Student: The target is a C1q domain-containing protein from Bacillota: MFSAYSTPPASGSNNNPLEFDQNAESVGTGITHTAGSSDFTVTAPGLYTAAFHTNAAPASGVNFPLTVTLLLQQNGTAVPGAAAQHTFHTSADNATLSFSFPLQISSTPSVLRVMAQGGNFLYSAASFSLYKIG

The starting minibinder is: SNYENMTPASRMIYDHYKRAIEEAIERGEPPPDYKKELKEYEDAGYISEEERRLLEEELEEVVRRN

Tutor: All structures and binding outcomes here are predictions, with no measurements behind them.

Student: The first candidate mutates the binder's Lys36 to Arg and Arg53 to Glu. Neither original residue steadily contacts the target.

Tutor: Predicted affinity is about the same. Neither replacement engages the target, which probably explains it, although binder His16 loses a hydrogen bond to target Thr7. We keep the starting design.

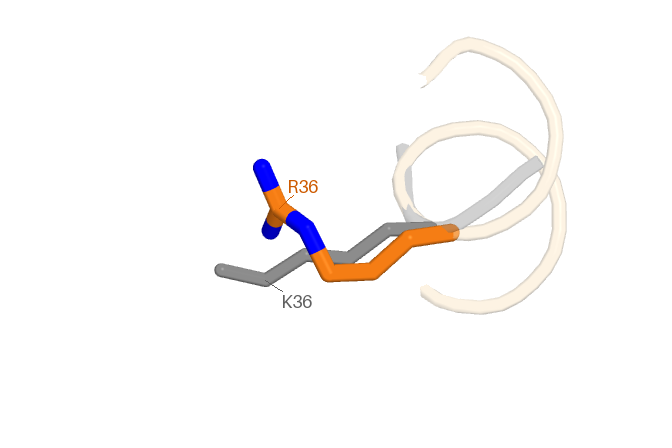
Lys36 to Arg, with no target residue nearby; close-ups show old side chains gray, new ones orange and target residues blue. Only one of the repeated predictions is pictured each time, with dashes for its possible hydrogen bonds; some don't hold up in repeat predictions, and the text doesn't count them.

Student: What about Tyr41 to Leu with Ile47 to Tyr? Tyr41 hydrogen-bonds to target Pro9's backbone and packs against Pro9 and Leu122; Ile47 grazes target Ser60.

Tutor: Predicted affinity falls, and the complex is uncertain. Leucine cannot make that hydrogen bond, but either mutation could be responsible.

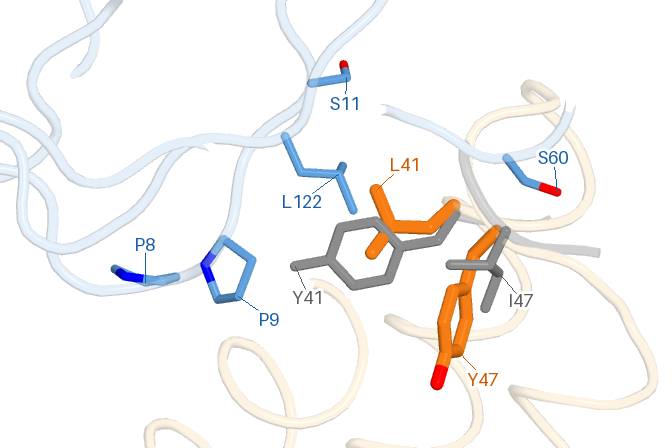
Tyr41 to Leu and Ile47 to Tyr, with target Pro9, Ser60 and Leu122.

Student: And Thr7 to Tyr with His16 to Val? Binder Thr7 brushes target Ser91, while His16 lies against target Thr7, Pro8 and Pro9, bonding to that threonine's backbone.

Tutor: This is predicted to impair binding greatly, with no reliable pose. Valine may be too short to cover the prolines, or tyrosine too bulky at position 7.

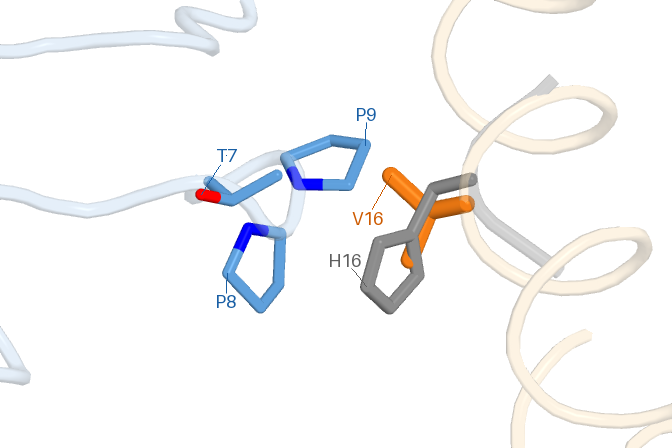
His16 to Val, with target Thr7, Pro8 and Pro9.

Student: Suppose we pair His16 to Leu with Pro8 to Arg? Binder Pro8, in the first helix, rests on target Ala92 and Asn94.

Tutor: Predicted affinity is far lower, and the binder's placement is unclear. Losing the ring at position 16 again may matter, though arginine could also crowd the target loop.

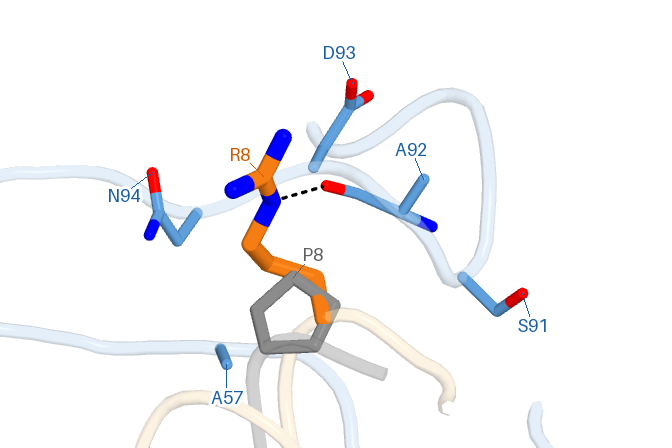
Pro8 to Arg, with target Ala92, Asp93 and Asn94.

Student: How about Met12 to Ser with Tyr46 to Phe? Met12 packs against target Pro9, Asn55, Ala56, Ala57, Leu122 and Ser124. Tyr46 contacts target Ser11, Gly12, Ala59 and Asn120 through Leu122, hydrogen-bonding to the backbones of Gly12 and Ser60.

Tutor: The predicted effect is strongly negative, with no convincing complex. Serine probably leaves methionine's space unfilled, and phenylalanine lacks tyrosine's hydrogen-bonding hydroxyl.

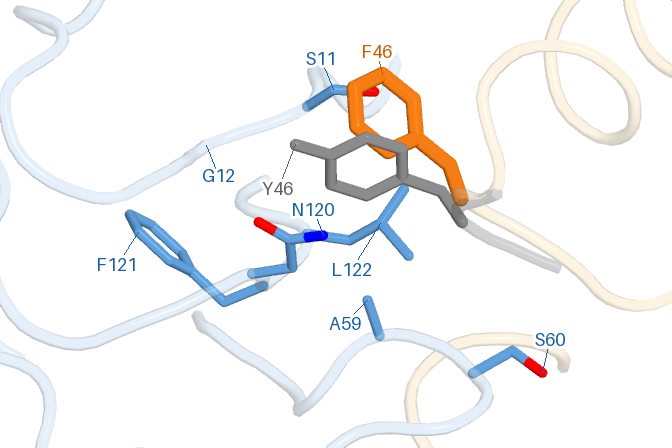
Tyr46 to Phe, overlaid on the earlier pose, with target Gly12, Asn120 and Leu122.

Student: What of Ala9 to Leu with Ile13 to Thr? Ala9 lightly contacts target Ala57, Pro58 and Leu122, and Ile13 packs against target Pro9.

Tutor: Predicted affinity falls sharply, and the pose is unresolved. Leucine may not fit, while threonine offers the target's proline less nonpolar surface.

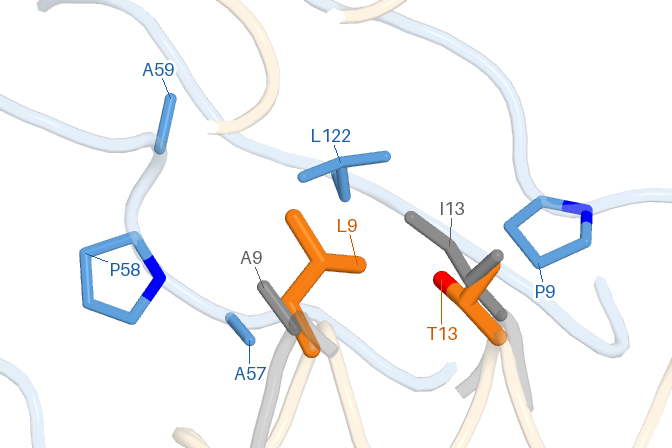
Ala9 to Leu and Ile13 to Thr, overlaid on the earlier pose, with target Pro9, Ala57 and Leu122.

Student: And Arg27 to Lys with Glu29 to Lys, where neither has a lasting target contact?

Tutor: Predicted binding is essentially unchanged. Both lysines stay off the interface. Binder His16 again loses its hydrogen bond, suggesting that bond contributes little.

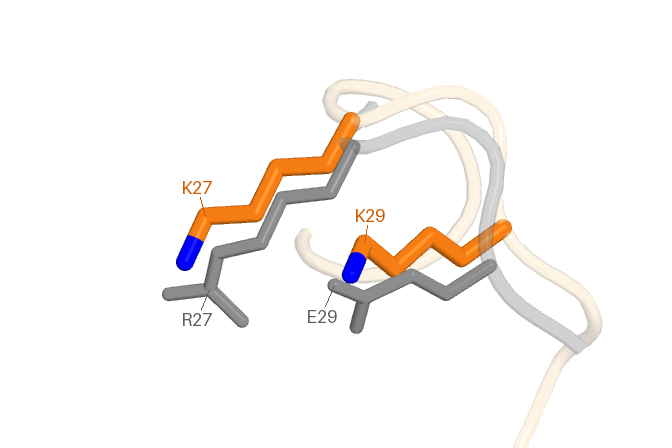
Arg27 to Lys and Glu29 to Lys, with no target residue nearby.

Student: What if Met12 to Asn comes with Ile47 to Leu? The methionine lies across the target's strands; the isoleucine skims target Ser60.

Tutor: The pair is predicted to impair binding severely, leaving no dependable pose. Asparagine, like serine, is shorter and more polar than methionine, so I suspect position 12, though neither mutation is isolated.

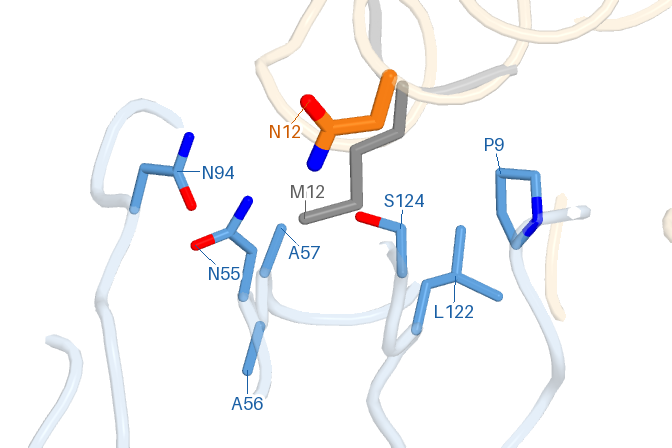
Met12 to Asn, with target Pro9, Asn55, Ala57 and Leu122.

Student: Now take Ala9 to Leu with Glu51 to Lys. Ala9 sits by target Ala57, and Glu51 just reaches target Ser60.

Tutor: Predicted affinity is much lower, and the complex is ill defined. Both candidates with binder Leu9 fare badly, hinting at crowding, but the charge reversal may contribute.

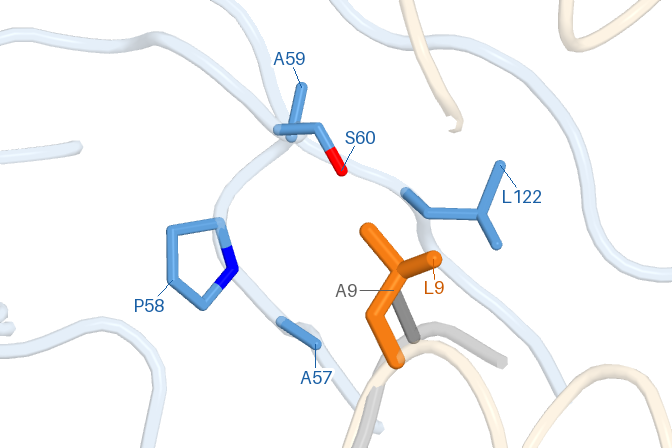
Ala9 to Leu, with target Ala57, Pro58 and Leu122.

Student: And Glu51 to Lys alongside Ile13 to Glu, replacing the side chain against target Pro9?

Tutor: Again the predicted effect is strongly negative, without a trustworthy pose. A charge beside a nonpolar proline is plausibly costly, though Lys51 remains a suspect too.

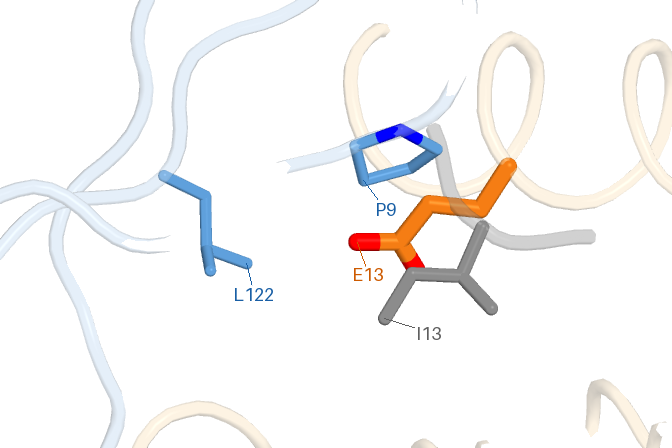
Ile13 to Glu, with target Pro9 and Leu122.

Student: What about Ala9 to Tyr with Tyr46 to Asn? Both original residues touch target Leu122, the tyrosine more firmly.

Tutor: Predicted affinity falls steeply, and no clear binding arrangement emerges. Tyrosine may overfill position 9, while asparagine probably cannot reproduce the ring's broad packing at 46.

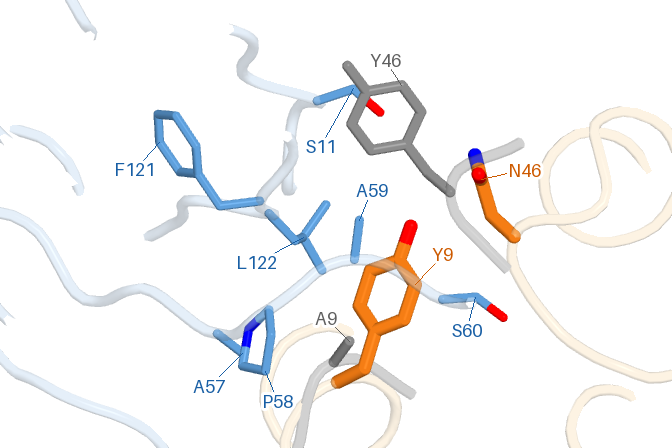
Ala9 to Tyr and Tyr46 to Asn, with target Ser11, Ala57 and Leu122.

Student: How does Pro8 to Val fare with Glu51 to Tyr? The originals sit by target Ala92 and Ser60, respectively.

Tutor: Predicted affinity is far lower, with the pose in doubt. Branched valine suits helices poorly, but this is also another candidate lacking Glu51.

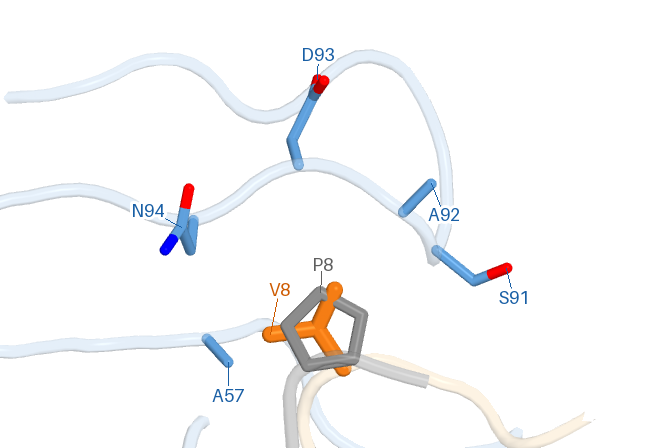
Pro8 to Val, with target Ser91, Ala92 and Asn94.

Student: Consider Thr7 to Ala, beside target Ser91, with Tyr41 to Ala, where the ring meets target Pro9 and Leu122.

Tutor: This is predicted to impair binding. Ala7 still grazes target Ser91, but Ala41 loses touch with the target. Binder Tyr46 lets go of target Gly12, and His16 loses its hydrogen bond. Tyr41 may therefore support neighbouring contacts as well as its own.

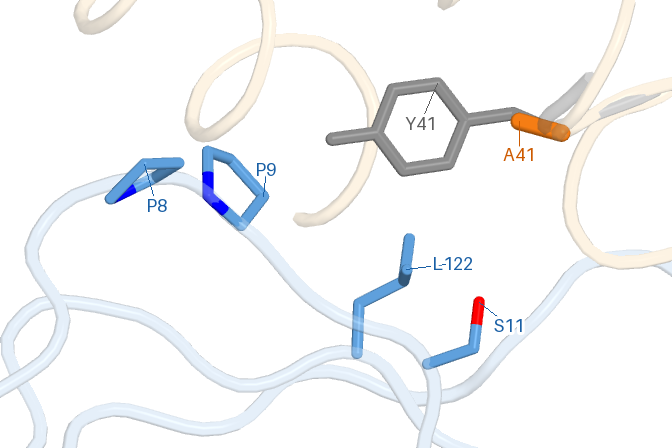
Tyr41 to Ala, with target Pro9, Ser11 and Leu122.

Student: And Pro8 to Ala with His16 to Tyr? The proline contacts target Ala92 and Asn94, the histidine target Thr7 through Pro9.

Tutor: Predicted affinity rises greatly, making this the best design so far. Ala8 forms a backbone-to-backbone hydrogen bond with target Ser91 and packs against Ala92 through Asn94. Tyr16 keeps histidine's packing without its hydrogen bond. Binder Thr7 settles against target Ser91, binder Arg11 bonds to target Ala92's backbone, and binder Met12 reaches target Tyr123.

Replacing proline frees a backbone NH, and alanine may fit where valine and arginine fit less well. Tyrosine's ring probably suits the target's prolines. The credit cannot be split.

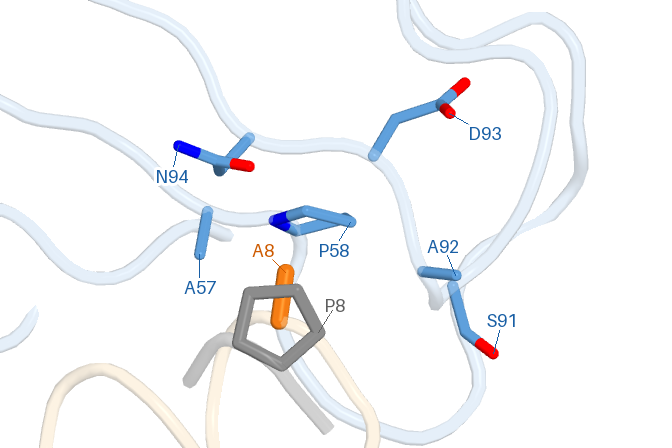
Pro8 to Ala, with target Ser91, Ala92, Asp93 and Asn94.

Student: On that design, what about Glu40 to Lys and Glu49 to Lys? Neither glutamate holds a target contact.

Tutor: The predicted effect is positive, so both join the best design so far. Binder Tyr46 gains a hydrogen bond to target Asn120, but neither lysine engages the target. The changed charge might help, though the contacts do not show how.

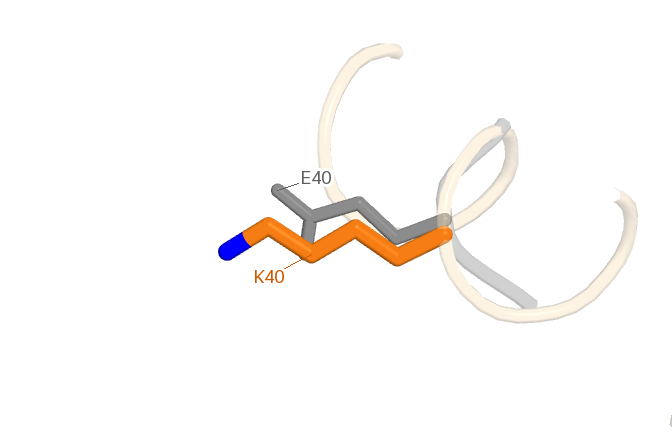
Glu40 to Lys, with no target residue nearby.

Student: And Tyr34 to Trp with Glu56 to Leu, both without steady target contacts?

Tutor: Predicted affinity hardly moves, so neither is kept. The replacements also stay off the interface, and binder Met12's loss of contact with target Ala57 appears to cost little.

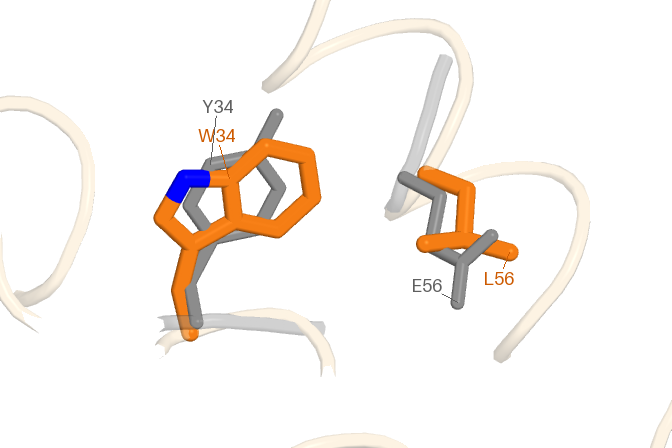
Tyr34 to Trp and Glu56 to Leu, with no target residue nearby.

Student: What about Ala8 to Arg with Ile13 to Phe? Ala8 bonds to target Ser91 and contacts Ala92 and Asn94; Ile13 now touches target Pro9 and Leu122.

Tutor: Predicted affinity is lower. Arg8 keeps those contacts and adds target Ala57 and Asp93, and Phe13 keeps isoleucine's partners, but binder Tyr41 stops packing against target Pro9. The extra bulk may disturb the fit despite the added contacts.

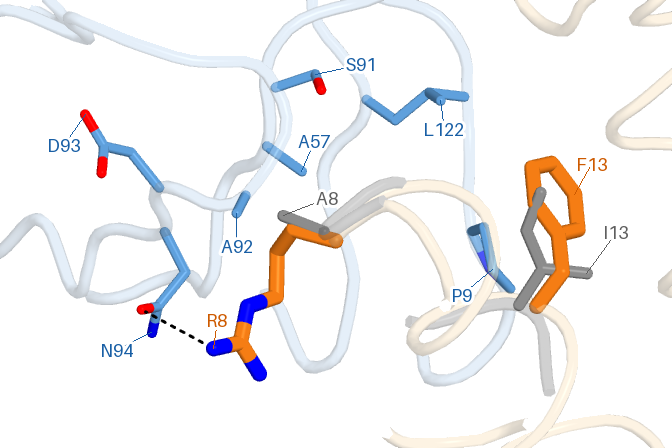
Ala8 to Arg and Ile13 to Phe, with target Pro9, Ala92 and Leu122.

Student: Which design is best overall?

Tutor: The one carrying Pro8 to Ala, His16 to Tyr, Glu40 to Lys and Glu49 to Lys. Its interface is confidently modelled, and its predicted affinity is far higher than at the start: SNYENMTAASRMIYDYYKRAIEEAIERGEPPPDYKKELKKYEDAGYISKEERRLLEEELEEVVRRN

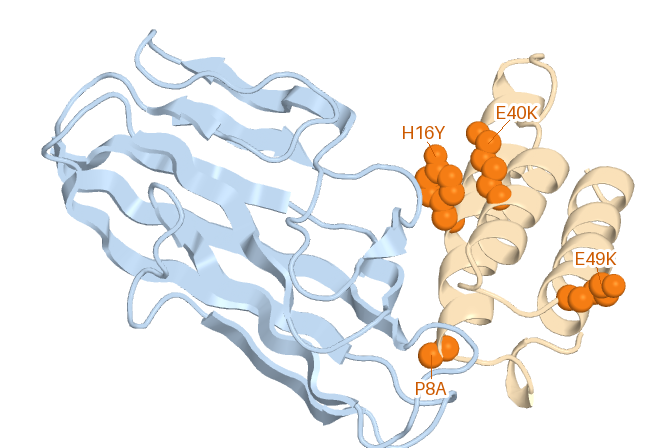
The final complex, with the target pale blue, the binder pale orange and mutated side chains as orange spheres.

Student: What does this target want from a binder?

Tutor: The predictions favor nonpolar packing around target Pro9 and Leu122, edged by hydrogen bonds to the target's backbone. On the binder, that means long, flexible methionine at 12, isoleucine at 13, an aromatic ring at 16, and tyrosines at 41 and 46 for both packing and hydrogen bonding. Alanine at 8 and arginine at 11 engage target Ser91 and Ala92, and lysines at 40 and 49 are favored together, for unclear reasons.

They disfavor bulk at 8 and 9, polar replacements at 12 and 13, loss of the rings at 16, 41 and 46, and possibly replacing Glu51. Because every mutation comes paired, each preference remains an inference.